Mutating a minibinder against mitochondrial inner membrane protease subunit 2

A leucine lying beside two loop prolines marks the site studied here on mitochondrial inner membrane protease subunit 2 from Trichomonascaceae. The site also takes in polar and charged loops and a hydrophobic helix near the N-terminus.

Target sequence: MYRHALKVGLGMASWVPVVMTFNQTVGYISWIDGGSMKPALNPDTSRGWRDLVFLLKFGQRNPGALSIGDIVMLRSPTEPEKVLVKRIVGTAGDEILTRGSYPKKTCRVPTNHVWVEGDNASQSVDSNTFGPVSICLVLGKATTILFPPSRIGPIPSAGGREARLSN

Starting minibinder, 85 residues: SEALRRIRDKVLEKYKDQLTPEMVQMIKQFFRDVEEQEKEDPFVQNQLNLIEAQAKAIAQYLIYLFLQNKFHHFFHHFFFHHILN

Predicted structure:
């Protein structure tokens, strides 16, 4: 009796290192707070619902892993304890037509940086406020909505602003 | 520029007890990338507070990743040596 329960307990515990390694190297899940990515994420916050998403960590710090249109979770450059969710609008070498309070009309994105914006401009504090963001601050790429059940699936294809200037 | 180098040194000194040599090189690379941008965009000098904030955020995140990685290695070693074997 106790030997069977011990075997089951040890078997279950052996998965803890596997799960931790997976979360460290491949990906993890996270709740999305705020409305800066409406309507793609958190389209109705009046009821207190938050989207739960899977974030892919694997390869996120490589330049080729992050593409225009990807939705990423990143550490805030102005408030390091906070985490933001934004869409990549520009990558290294792109010239971005800025909006809002940014001091210049255009900004060229440096090597190893991305330009990020929220889909909901009125509620988004993004690169138009703090400039291009180093890829070192990117935590993961949001790929799939896991909750609420009515929204399970790939993140809706509503796109971000087309801010890149041609050549 | 001298202002960027002063900020770099300030950030590296603030976290020196927690940074590995690899982390230091990554922070230095961030400042090299910013200095290259400064040549193309002179308004970079008007954003020194934001550059400093981003450098601090990078340092804190690298330290967090290092600590998380040590915890996972310790936990993996403990479970495979004491639980599975």
């Amino acid at each position: 009796m106790y030997r069977h329960a011990l075997k089951v307990g040890l078997g279950m515990a052996s998965w803890v290192p596997v799960v931790m390694t997976f979360n460290q190297t491949v990906g993890y899940i996270s709740w999305i707070d705020g409305g800066s990515m409406k309507p793609a994420l958190n389209p109705d916050t009046s009821r207190g619902w938050r989207d739960l998403v899977f974030l892919l960590k694997f390869g996120q710090r490589n330049p080729g892993a992050l593409s225009i249109g990807d939705i990423v979770m990143l550490r805030s450059p102005t408030e390091p304890e906070k985490v933001l969710v934004k869409r990549i609008v520009g990558t290294a070498g792109d010239e971005i037509l800025t909006r809002g309070s940014y001091p210049k009309k255009t900004c060229r994105v440096p090597t190893n940086h991305v330009w990020v914006e929220g889909d909901n401009a009125s509620q988004s504090v993004d690169s138009n406020t703090f400039g291009p963001v180093s890829i070192c601050l990117v935590l993961g790429k949001a790929t799939t909505i896991l909750f609420p059940p009515s929204r399970i699936g790939p993140i809706p294809s509503a796109g971000g602003r087309e801010a890149r200037l041609s050549n | 520029s001298e202002a960027l180098r002063r900020i770099r040194d300030k950030v590296l000194e603030k976290y020196k007890d927690q940074l590995t040599p690899e982390m230091v090189q990554m922070i230095k690379q961030f400042f090299r990338d910013v200095e290259e941008q400064e040549k193309e965009d002179p308004f970079v000098q008007n954003q020194l507070n934001l550059i400093e904030a981003q450098a601090k955020a990078i340092a804190q995140y690298l330290i967090y990743l290092f600590l998380q990685n040590k915890f996972h290695h310790f936990f993996h070693h403990f479970f495979f040596h004491h639980i599975l074997n």

Each step applied mutations to the running best, and only an improvement was carried forward. Every structure and every effect on binding described here came from computation, not experiment.

Step 1 put A57L/Y61H/I83A on the binder, and predicted binding fell far below that of the starting design. In the binder's third helix, A57 had nestled against target P77, P80 and L137. Leucine kept only the prolines, while H61 merely grazed the surface that tyrosine had covered. The binder shifted, and its Q54 lost a backbone hydrogen bond to target P77. Crowding at 57 was a plausible cause, though mutations made together cannot be judged separately.

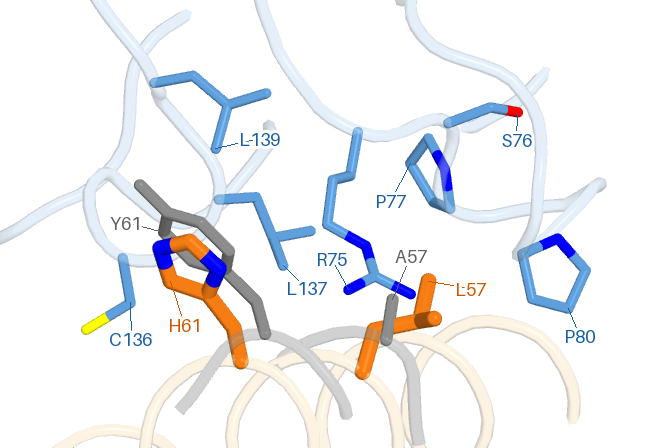
A57L and Y61H near target R75, P77, P80 and L137, with old side chains gray, new ones orange and target residues blue. Dashes in these pictures mark polar contacts in a single prediction; the text counts only contacts that most of the models share.

Once L65N/F75W was introduced in step 2, the modelled interaction strengthened. Tryptophan lay against target V16 and M20 just as phenylalanine had, and binder position 65 made no lasting contact in either form, so the contacts did not explain the gain. This design became the running best.

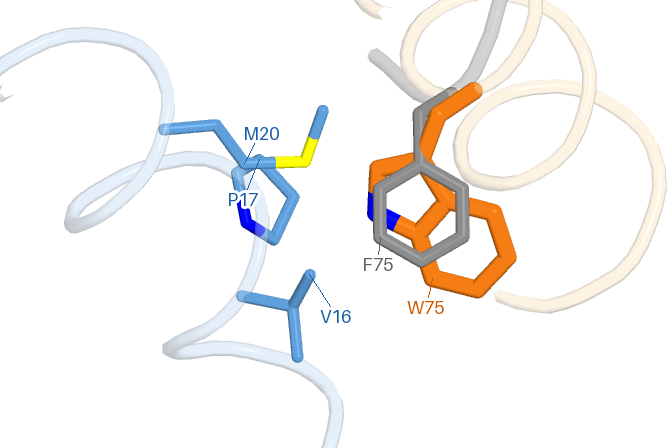
F75W beside target V16, P17 and M20.

Step 3, E40A/F43V/A57R, was a heavy loser for predicted binding. Binder E40 had formed a salt bridge with target R108, and F43 had rested on target Y102, P103 and K104. The variant could not be placed reliably, perhaps because a long, charged arginine suited alanine's nonpolar niche poorly.

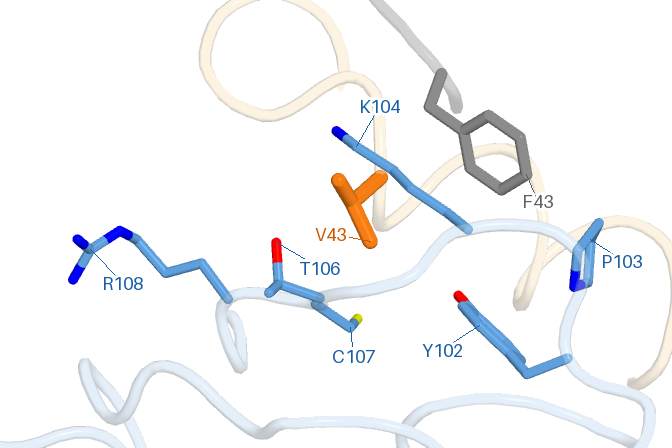
F43V overlaid on the earlier pose, near target Y102, P103 and K104.

In step 4, F31V/W75F/F79Y rendered the binder far less sticky in the prediction, with no dependable pose. W75F simply restored the original residue, while F79Y added a hydroxyl beside target A13, S14 and P17. Binder F31 had no steady target contact and may have supported the binder's own fold, but the cause remained open.

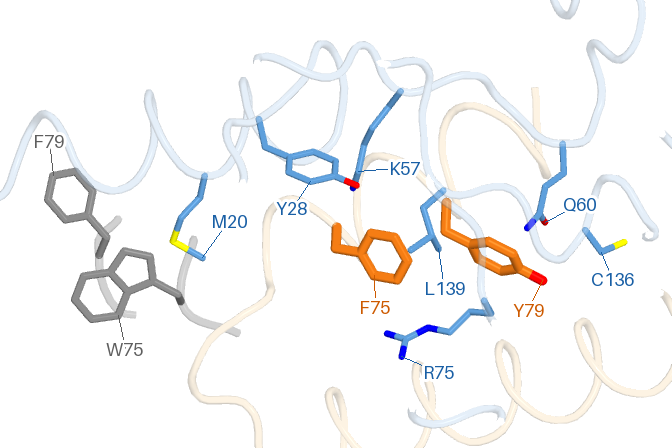
F79Y and W75F overlaid on the earlier pose, with target residues including M20 and Y28.

With D33P/E40G/A53V on the binder in step 5, computed binding went sharply down and no clear arrangement emerged. Binder D33 had touched target T111 and hydrogen-bonded to N112. Proline cannot make that side-chain bond and may also have distorted the binder's second helix.

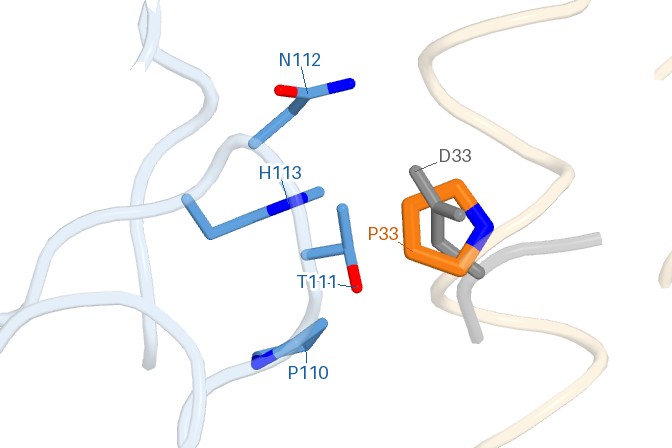
D33P beside target P110, T111, N112 and H113.

After Y61Q/F66H/W75F went in at step 6, the predicted interaction grew stronger. Binder Y61 had leaned on target R75 and L139, whereas glutamine hydrogen-bonded to R75. An amide oxygen is a natural partner for arginine, making this an attractive explanation, though an unproven one. Binder H66 had no steady target contact, and F75 still met target V16 and M20. The new running best carried L65N/Y61Q/F66H, with position 75 back to phenylalanine.

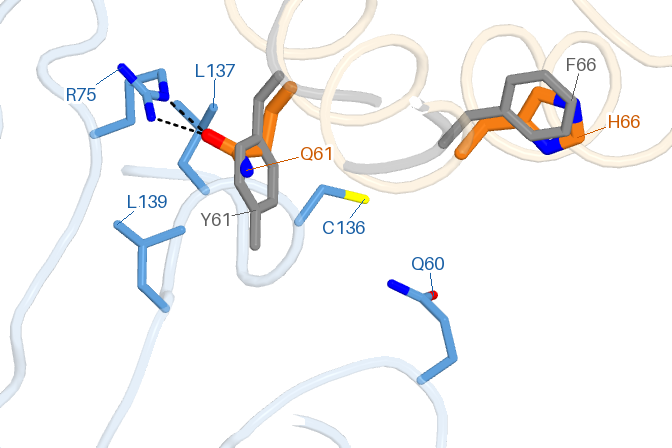
Y61Q and F66H with target Q60, R75 and L139.

I'd call step 7, Q29M/L50A/I58F, a major loser for modelled binding. Binder L50 had covered target F130, and I58 had fitted against target S134, C136 and L137. The binder adopted a different pose, with A50 on target P77 and L137 and F58 on target Q60. Shrinking one hydrophobic side chain while enlarging another probably spoiled the fit.

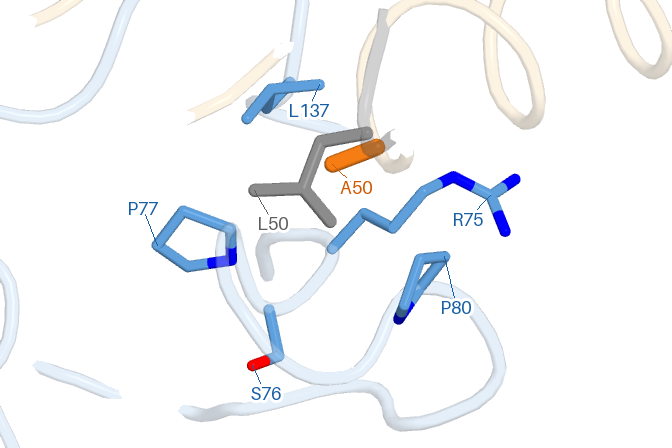
L50A near target P77 and L137, with the old binder overlaid on the new pose.

Step 8, F30M/Q37A/I58R, was predicted to make the binder much less sticky. Binder F30 had contacted target H113 and S134, and Q37 had met target P110. No trustworthy pose remained to inspect, but placing arginine's charge against target C136 and L137 was a likely cost.

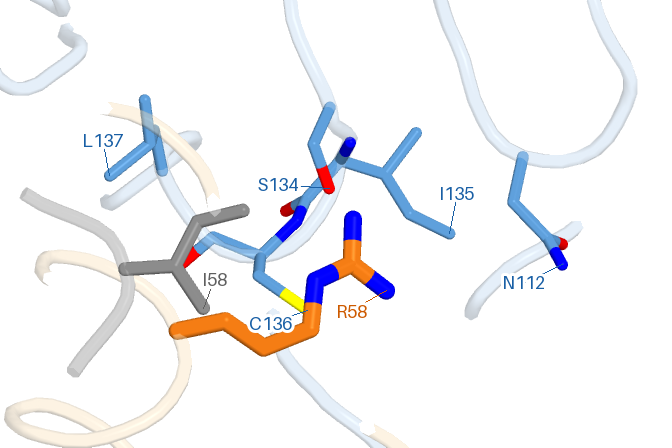
I58R overlaid on the earlier pose, near target S134, C136 and L137.

Step 9 placed D33Y/F43L on the binder, and expected binding dropped far below the running best. Tyrosine gave up the hydrogen bond to target N112 and only brushed target P110 and H113. Leucine held target P103 but lost K104. Either loss could have mattered.

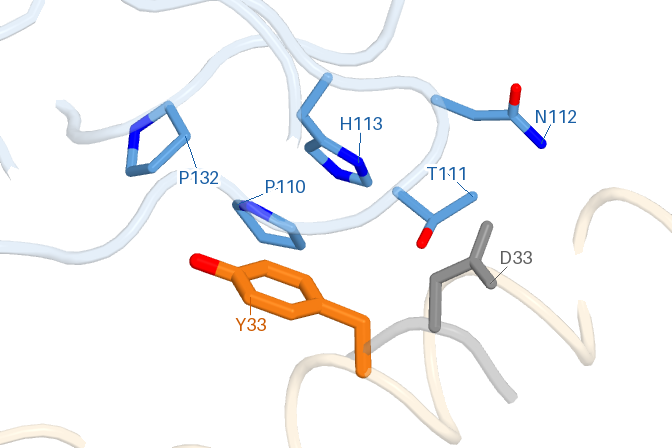
D33Y near target P110, N112 and H113.

Once F30W/A57F was introduced in step 10, the computed interaction weakened greatly and the binder's placement became uncertain. Both mutations added bulk where the binder already touched the target. A phenyl ring probably could not fit where alanine had met target P77, P80 and L137.

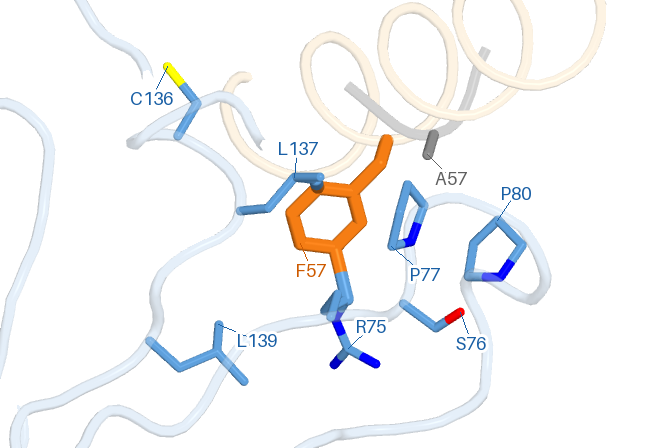
A57F beside target P77, P80 and L137.

D33I/Q37H/L50Q, in step 11, lost badly on predicted binding and gave no reliable pose. Isoleucine removed the hydrogen-bonding partner of target N112, while glutamine brought a polar group to target F130. Both swaps plausibly mismatched the local chemistry.

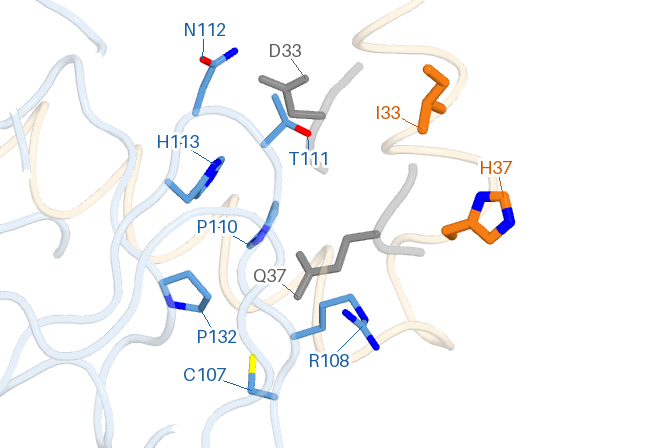
D33I and Q37H overlaid on the earlier pose, near target P110, T111 and N112.

In step 12, Q37K/A57P/F79H left the modelled binder far less sticky, without a settled position. Proline lacks the backbone hydrogen that a helix needs, so it may have bent the third helix opposite target P77 and P80. The other mutations may have disturbed contacts with target P110 and P17.

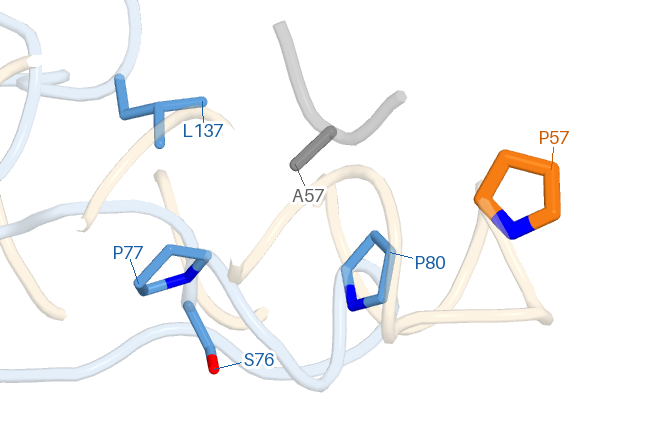
A57P overlaid on the earlier pose, near target P77, P80 and L137.

With F30I/F43M/Q54M on the binder in step 13, predicted binding went steeply down, and no pose was convincing. Binder Q54 had lain among target P77, V133 and L137 while hydrogen-bonding to the backbone of P132 and S134. Methionine has similar length but no amide, so losing those bonds was a reasonable suspect, alongside the removal of two aromatic rings.

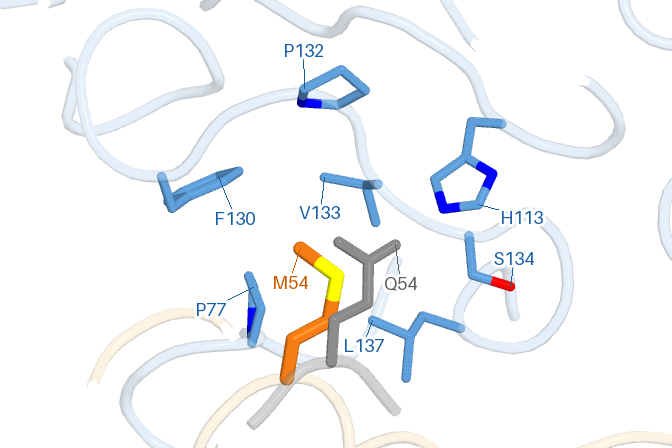
Q54M among target P77, P132, V133 and S134.

When Q54I/Q61L was introduced in step 14, the modelled interaction weakened severely. The complex was too uncertain to read, but neither new side chain could replace the glutamines' hydrogen bonds to the target backbone and to target R75. This again suggested that hydrophobic contact alone was insufficient here.

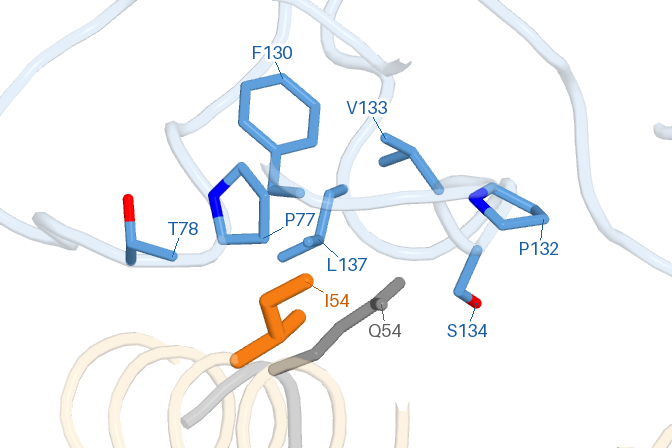
Q54I overlaid on the earlier pose, near target P132, S134 and L137.

I'd call step 15, E40L/Q60G, about neutral for predicted binding. Leucine traded the salt bridge for nonpolar contact with target R108, and binder Q37 gained a hydrogen bond to that arginine, possibly compensating. Binder G60 lost contact with target P80. The running best stayed unchanged.

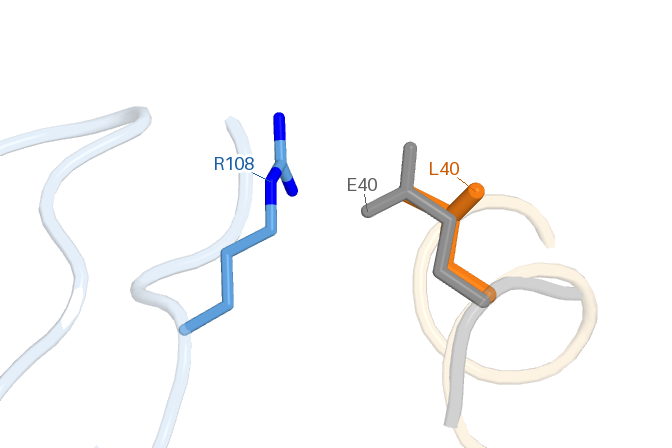
E40L beside target R108.

In step 16, F30Y/E40Q/F79V made the binder scarcely more or less sticky in the prediction, and was not kept. Tyrosine preserved the ring's contacts with target H113 and S134. Binder Q40 only skimmed target R108, and V79 retained just target P17, while binder F71 gained contact with target M20. The salt bridge again appeared dispensable.

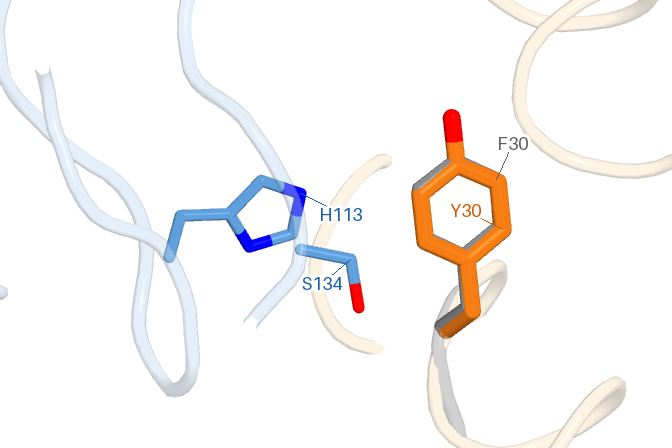
F30Y beside target H113 and S134.

Step 17 put Q29Y/D41Q on the binder, and computed binding stayed roughly level with the running best, which was retained. In the binder's loop, Q41 lost the salt bridge to target K104, while Y29 in the second helix found no steady partner. Charge pairs exposed to water often contribute little, which may have applied here.

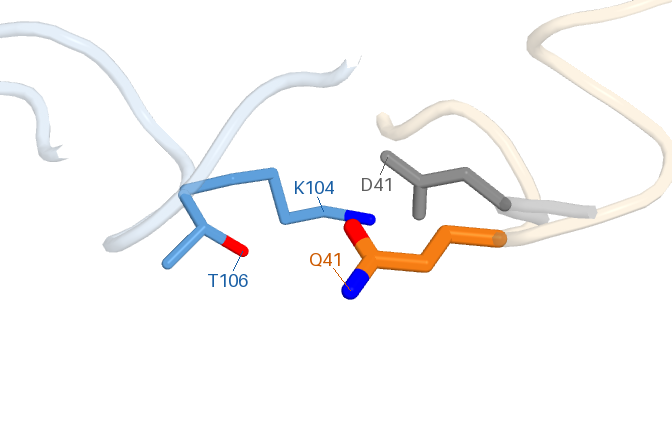
D41Q near target K104 and T106.

Once F30Y/F75W/F80L was introduced in step 18, the predicted interaction persisted essentially unaltered, so these mutations were also left behind. Binder Y30 again met target H113 and S134. Binder W75 reached target P17 as well as V16 and M20, while L80 let go of P17. The target helix seemed to accept several hydrophobic arrangements.

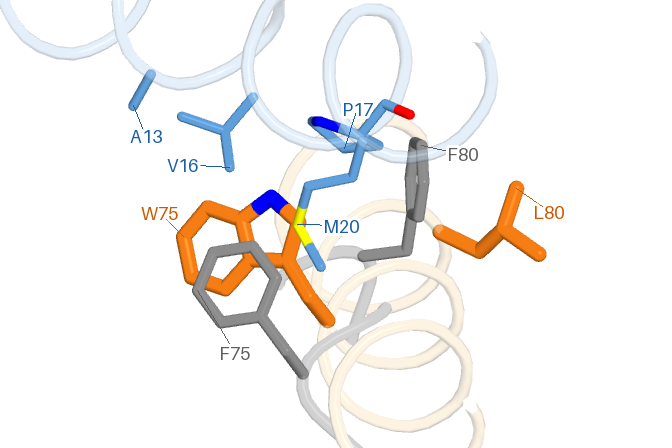
F75W and F80L along target A13, V16, P17 and M20.

The best design overall came from step 6. It differed from the start by L65N/Y61Q/F66H and was predicted to bind far better.

Final sequence: SEALRRIRDKVLEKYKDQLTPEMVQMIKQFFRDVEEQEKEDPFVQNQLNLIEAQAKAIAQQLIYNHLQNKFHHFFHHFFFHHILN

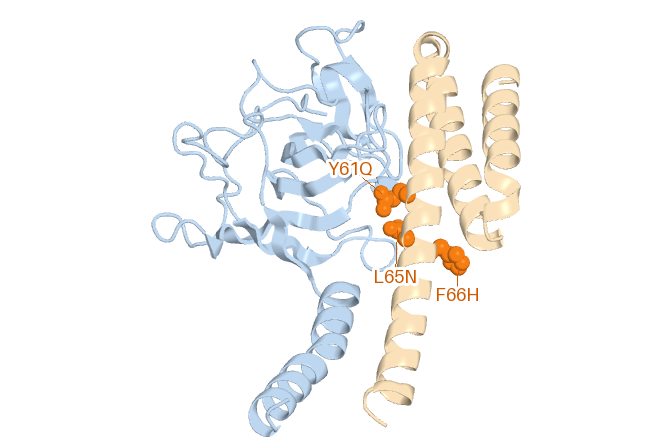
The whole final complex, with the target pale blue, the binder pale orange and side chains that differ from the start as orange spheres.

The predictions favored a binder whose third helix fitted closely around target P77 and L137: a small alanine at 57, aliphatic L50 and I58, a glutamine at 54 to bond with the target backbone, and another at 61 to meet target R75. Around that center, they favored binder D33 facing target N112, phenylalanine or tyrosine at 30, and F43 against target P103 and K104. These preferences were inferred from combined mutations, as no step tested one alone.

The binder's salt bridges at 40 and 41 were each replaceable, and its hydrophobic residues at 75, 79 and 80 tolerated some changes in size. The predictions disfavored designs that put bulk or charge at 57 or 58, introduced proline into a contacting helix, or replaced the hydrogen-bonding side chains at 33 and 54 with hydrophobic ones.